# Changes to a minibinder against a CobB/CobQ-like protein

The target was a CobB/CobQ-like glutamine amidotransferase domain-containing protein from Actinomycetes.

Target sequence: MTSPFIIARLLPTMLGSNGSAAGAEILGATLRHMGHEVSIVDIHRPADVVRTVDCVSVGSGSGSSIGPAATELMGLVSALRSWQDQGAWFFAVGTGWDLLGHHVVTATGDLTPGVGVFPSSADHRSGRFSGEVSGLDYKSRDCAGYINQVGSSTLDEGVQALWSIDKASREHSVAEGLISGTLMATRLGGPALSLNPHWVDDIVGGMLAARGLVPAVTDFHERVADLAARARGAITARLGVSR

Starting binder sequence: MTFEEFIDALAKKKLFELELLVFDYLIFNDDTTVDTELTEENFEEVIEKVREQEGEDATEIVRKIYNELK

All structures and binding effects described here were computed, and none is an experimental finding.

## F23M and I27E

The first mutant carried F23M and I27E in the binder's second helix. F23 had rested against target S194, L195, L227, A228 and A231, while I27 touched target V224 and L227 and hydrogen-bonded through its backbone to target R223. The mutant was predicted to bind far more weakly and could not be placed reliably, so the starting binder remained the working design. Losing a ring and adding a charge on this largely nonpolar surface could both have contributed.

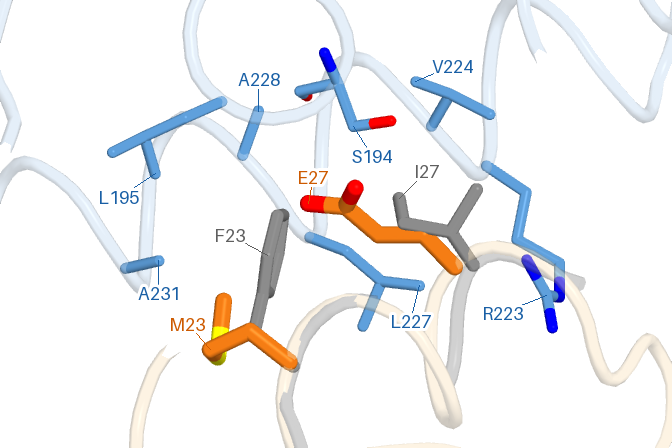
F23M and I27E overlaid on the earlier pose near target L195, V224 and L227, with old side chains gray, new ones orange and target residues blue. The close-ups each come from a single predicted structure, whose polar contacts are dashed; some don't hold up in repeat predictions, and the text doesn't count them.

## N29Q and D30Y

N29Q and D30Y altered the loop after that helix, where N29 made a backbone hydrogen bond to target R223 and D30 grazed target H33, F220 and R223. This mutant ranked far worse and was dropped. Its position on the target was uncertain; the larger side chains may have disturbed the loop's shape.

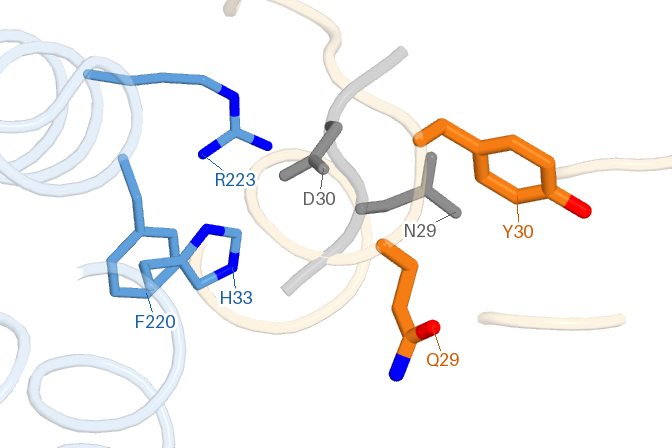
N29Q and D30Y overlaid on the earlier pose near target H33, F220 and R223.

## V34A

V34A shortened a loop residue lying against target R230. The mutant was expected to be a stronger binder and became the working design. A34 still touched R230, binder L26 gained contact with target L227, and binder T32 hydrogen-bonded to target R223, although binder E19 and D24 lost contacts. A smaller side chain probably let the loop settle closer.

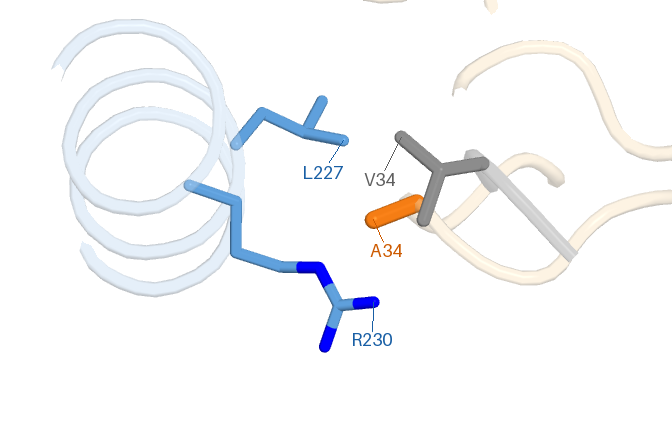
V34A beside target L227 and R230.

## L20Y, D24N and Q53R

Three changes came together: L20Y, D24N and Q53R. L20 had touched target Y146 and P191, D24 sat near the like-charged target E25, and Q53, in the third helix, had no lasting contact. The mutant ranked better, and all three were carried forward.

Y20 extended its contacts to target N18, G19 and G190 and hydrogen-bonded to the G19 backbone. Neutral N24 brushed the surface, and R53 formed a salt bridge with target E25. Broader coverage and better charge matching were both plausible causes, but no single change could be credited.

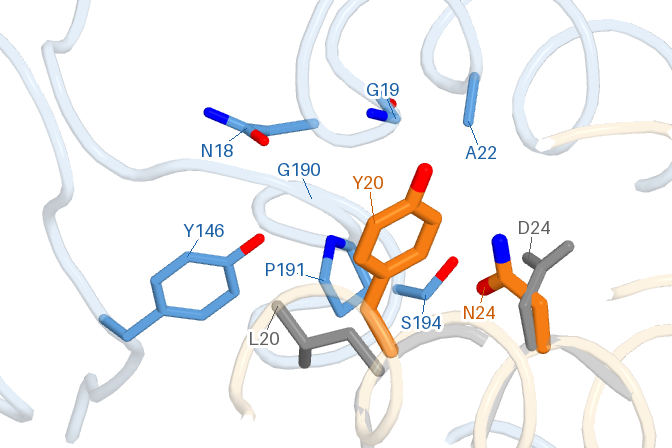
L20Y and D24N near target N18, G19, Y146, P191 and S194.

## E54M

E54M replaced a third-helix residue with no persistent target contact. Binding was predicted to be far weaker, and E54 was retained. M54 made no lasting contact either, and binder Y20 lost its bond to target G19. The contacts did not explain so large an effect.

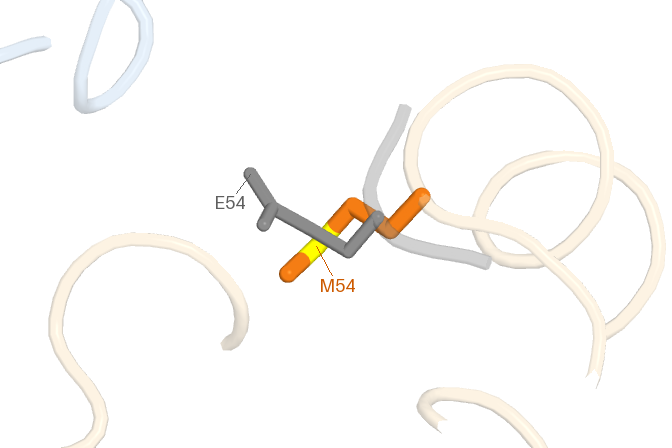
E54M, with no target residue close enough to be drawn.

## E17I and N24E

E17I and N24E both fell in the second helix. E17 had touched target N18 and hydrogen-bonded to target N148, while N24 lightly met target A22, P191 and S194. The pair ranked far worse and was discarded. I17 kept only the N18 contact, E24 lay near target E25, and binder Y20 and T32 lost hydrogen bonds. Charge repulsion probably added to the loss of polar contacts.

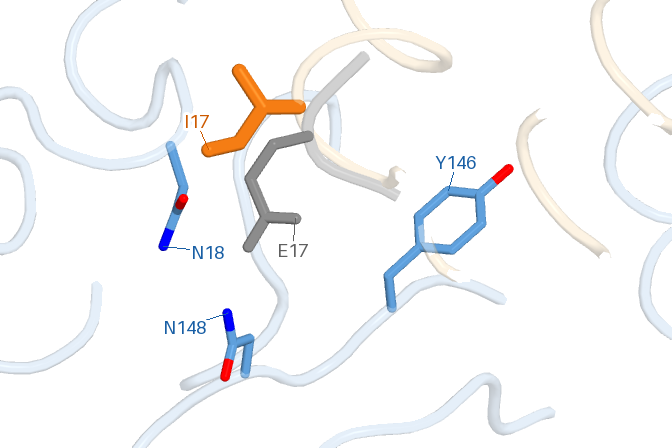
E17I near target N18, Y146 and N148.

## F23Y and I65V

F23Y added a hydroxyl to the ring lying against target P191, S194, L195, L227 and A231, and I65V trimmed a fourth-helix residue away from the interface. This mutant was expected to be a far weaker binder and was not kept. Y23 hydrogen-bonded to the backbone at target S194 and A228, but binder E4, E17 and I27 each lost a contact. The ring may have shifted its neighbors, or V65 may have loosened the fold.

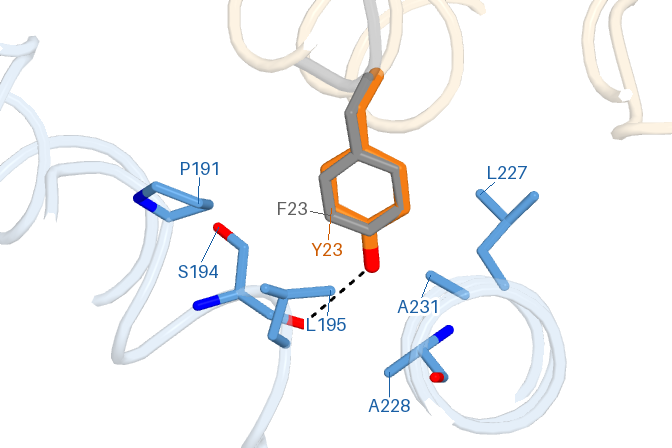
F23Y among target S194, L195, L227, A228 and A231.

## E17I

E17I alone changed the glutamate that contacted target N18 and N148. It ranked worse, so E17 stayed. I17 touched target N18 and Y146 but could not hydrogen-bond to N148, and binder Y20 again lost its bond to target G19. A polar side chain seemed better suited to this asparagine-lined edge.

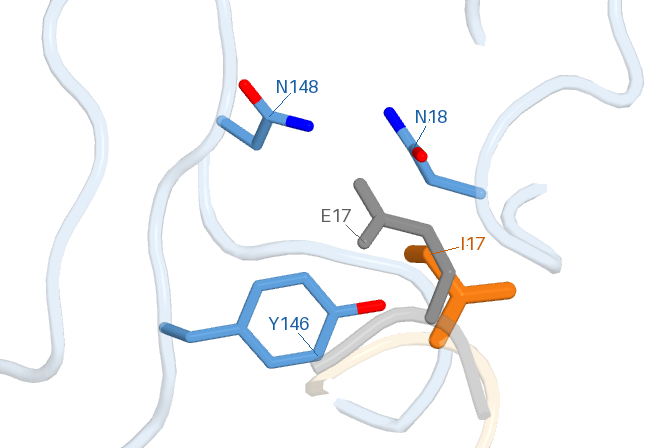
E17I beside target N18, Y146 and N148.

## D30E

D30E lengthened the loop aspartate that formed a salt bridge with target R223. The mutant was predicted to bind more weakly and was set aside. E30 touched target H33 and F220 and hydrogen-bonded to H33, while binder T32 now bonded to R223 through its backbone. The extra carbon apparently carried the charge away from the arginine.

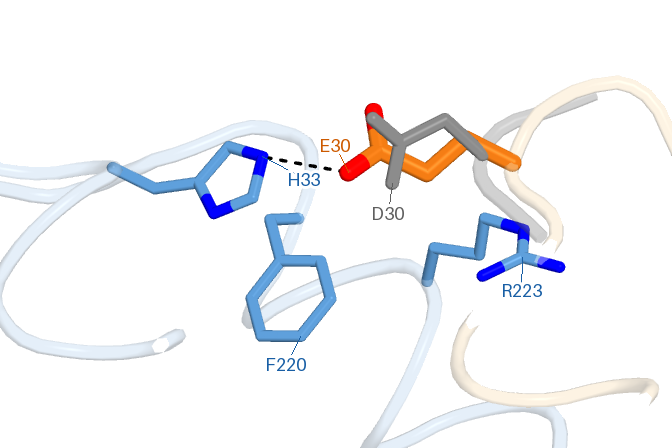
D30E near target H33, F220 and R223.

## F16M, L26I and D35W

This mutant combined F16M, L26I and D35W. F16 had lain against target E132 and Y146, L26 touched target L227 and made a backbone bond to target R223, and D35 paired with target R230. It ranked far worse, leaving the working design unchanged. No dependable binding arrangement emerged, so the lost ring, the new branch near the backbone and the lost charge all remained possible causes.

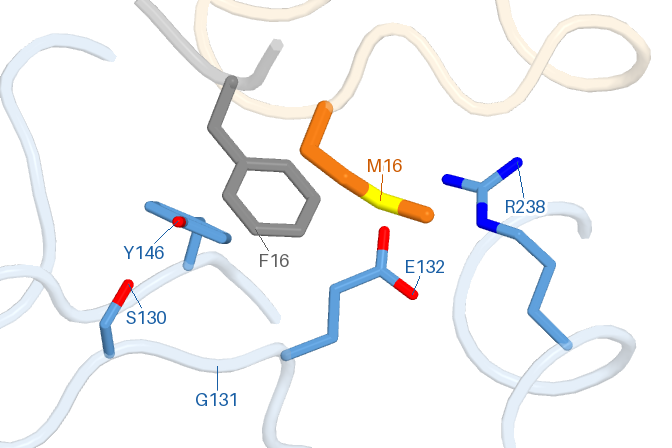
F16M near target E132, Y146 and R238.

## A11G and D30E

A11G removed a first-helix methyl group touching target R238, and D30E altered the salt-bridge partner of target R223. Predicted binding was about the same, and neither change was adopted. G11 only skimmed R238, E30 again turned to target H33 and F220, and binder F23 gained contact with target A228. Small shifts may have offset the cost of D30E, though the contacts did not settle this.

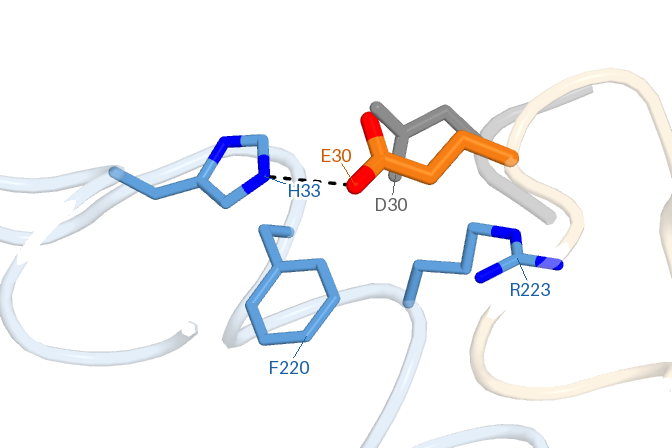
D30E beside target H33, F220 and R223.

## N24E

N24E alone put a charge on the residue that brushed target A22, P191 and S194. A weaker binder was expected, and N24 was retained. E24 lay against P191, while binder Y20 gained target L195 but lost target G19. The acid may have displaced the neighboring tyrosine, and it probably sat poorly in the vicinity of target E25.

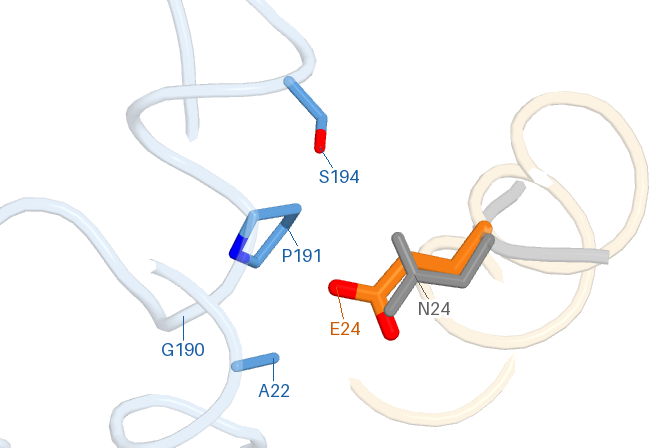
N24E near target A22, G190, P191 and S194.

## F23Y, N24E and E54M

F23Y, N24E and E54M were combined. F23 had filled the patch around target L195 and L227, N24 lightly touched target S194 and nearby residues, and E54 had no stable contact. The mutant ranked far worse and was rejected. Y23 retained only target A231, E24 hydrogen-bonded to S194, and M54 grazed target N18. Binder D8 and A11 lost target R238, suggesting that the binder had shifted. N24E and E54M had each ranked worse alone, so Y23 could not be singled out.

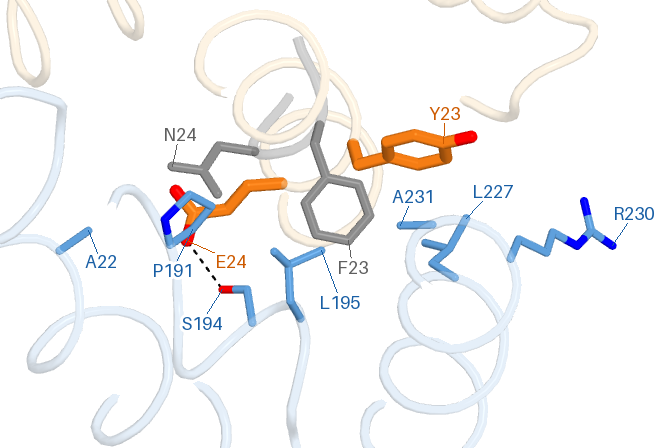
F23Y and N24E near target P191, S194, L195, L227 and A231.

## T32A

T32A removed a loop hydroxyl that hydrogen-bonded to target R223. The ranking was essentially unchanged, and T32 stayed. A32 bonded to R223 through its backbone, which may have compensated. Binder D35 lost its salt bridge to target R230, and binder F23 and I27 each lost a contact, with no evident net cost.

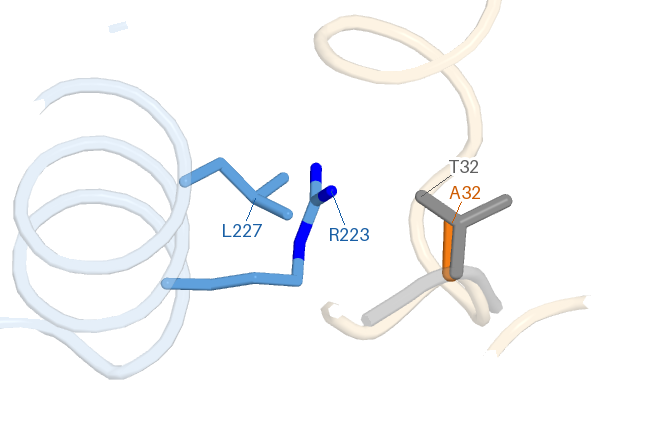
T32A beside target R223 and L227.

## F23Y and I27Y

F23Y and I27Y changed positions one helical turn apart. F23 had covered target P191, S194, L195, L227 and A231, while I27 touched target S194, V224 and L227 and made a backbone bond to target R223. The mutant was predicted to bind more tightly and became the working design.

Y23 kept most of those contacts and hydrogen-bonded to the S194 backbone. Y27 held the R223 bond and reached target I26 and F220, and binder N24 gained a hydrogen bond to S194. The larger ring at 27 probably filled the site more fully and may have helped seat Y23, but neither change was tested alone.

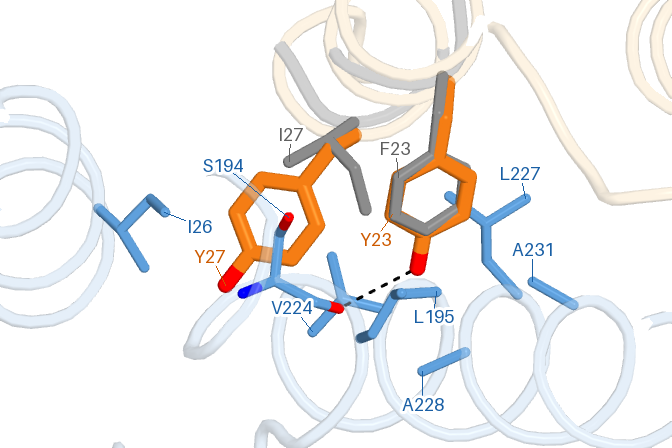
F23Y and I27Y among target I26, S194, L195, V224 and L227.

## N24E and Y27I

N24E replaced the asparagine bonded to target S194, and Y27I removed the ring spanning target I26, S194, F220 and V224. The mutant was expected to be a far weaker binder and was dropped. E24 merely brushed target A22, and I27 kept only S194 and its backbone bond to target R223. Binder N29 also lost its R223 bond. The added charge and the reduced coverage probably both mattered.

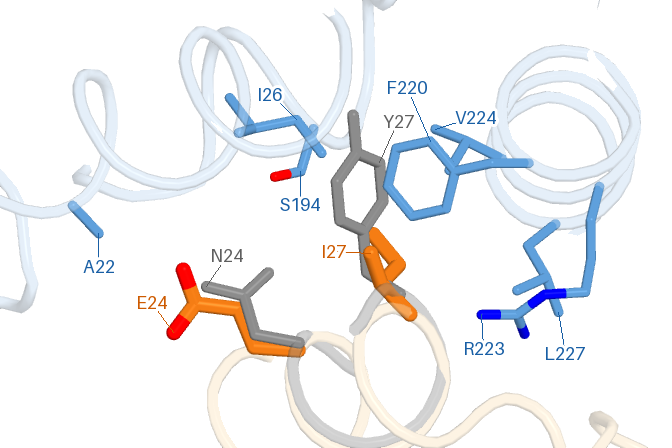
N24E and Y27I near target A22, I26, S194, F220 and V224.

## F28Y

F28Y added a hydroxyl to the second-helix ring resting on target E25, I26 and A29. It ranked worse, and F28 was retained. Y28 hydrogen-bonded to the I26 backbone but gave up the close ring contacts. Binder R53 regained a salt bridge to E25, while binder T32 lost a bond to target R223. The new polar contacts apparently did not repay these losses.

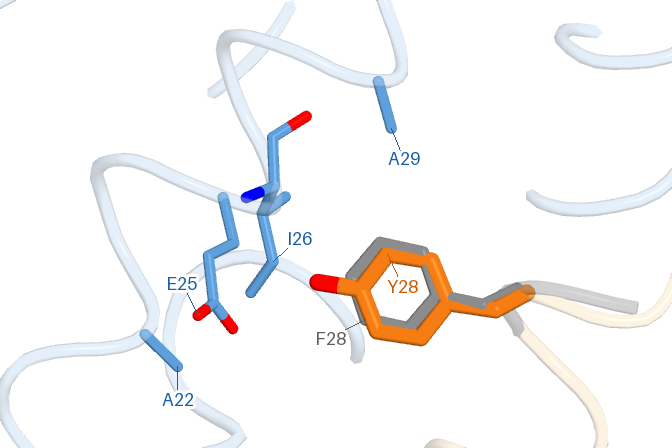
F28Y beside target A22, E25, I26 and A29.

## A9G and E17I

A9G changed a first-helix residue without a lasting target contact, and E17I replaced a glutamate that by then only grazed target N18. Predicted binding was far weaker, and both were discarded. G9 remained off the interface, I17 lay against N18, and binder R53 paired with target E25. These contacts did not explain the drop, although glycine may have destabilized the helix and E17I had already ranked worse alone.

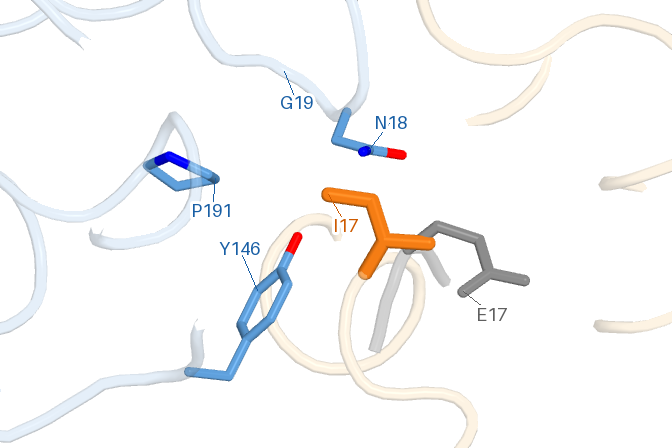
E17I near target N18, G19, Y146 and P191.

## Final design and target preferences

The best design carried L20Y, F23Y, D24N, I27Y, V34A and Q53R. It ranked far better than the start, and its interface was predicted with confidence.

Final sequence: MTFEEFIDALAKKKLFELEYLVYNYLYFNDDTTADTELTEENFEEVIEKVREREGEDATEIVRKIYNELK

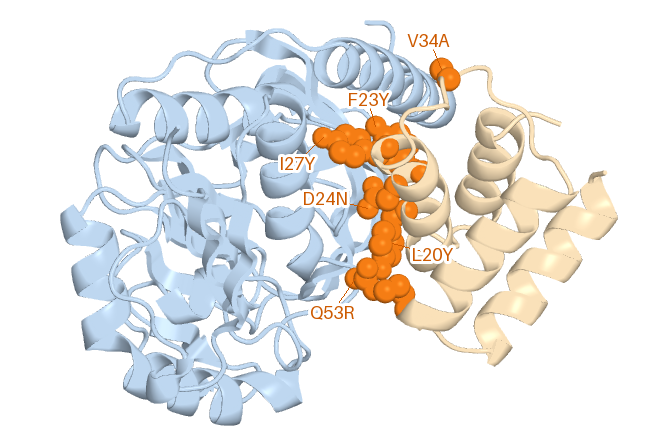
The final complex, with the target pale blue, the binder pale orange and side chains that differ from the start as orange spheres.

The predictions favored a row of aromatic residues along the binder's second helix. F16 covered target E132 and Y146, Y20 met target N18, G19 and P191, Y23 lay on target S194, L195 and L227, and Y27 reached target I26, F220 and V224. Y23 appeared in a better-ranked mutant only alongside Y27. Binder position 28 favored phenylalanine over tyrosine against target E25, I26 and A29.

Around these rings, the predictions favored neutral asparagine at binder position 24, glutamate over isoleucine at 17, aspartate at 30 and a small residue at 34. The binder backbone at 26, 27, 29 and 32 held target R223, while binder E4 and D35 paired with target R230 and binder D8 and E19 with target R238.

The predictions argued against glutamate at binder position 24 and methionine at 54, despite the latter's lack of steady contacts. Combinations that removed a ring from the second helix or enlarged binder residues 29 and 30 together also ranked far worse. Added hydrogen bonds were not enough when the surrounding fit was lost.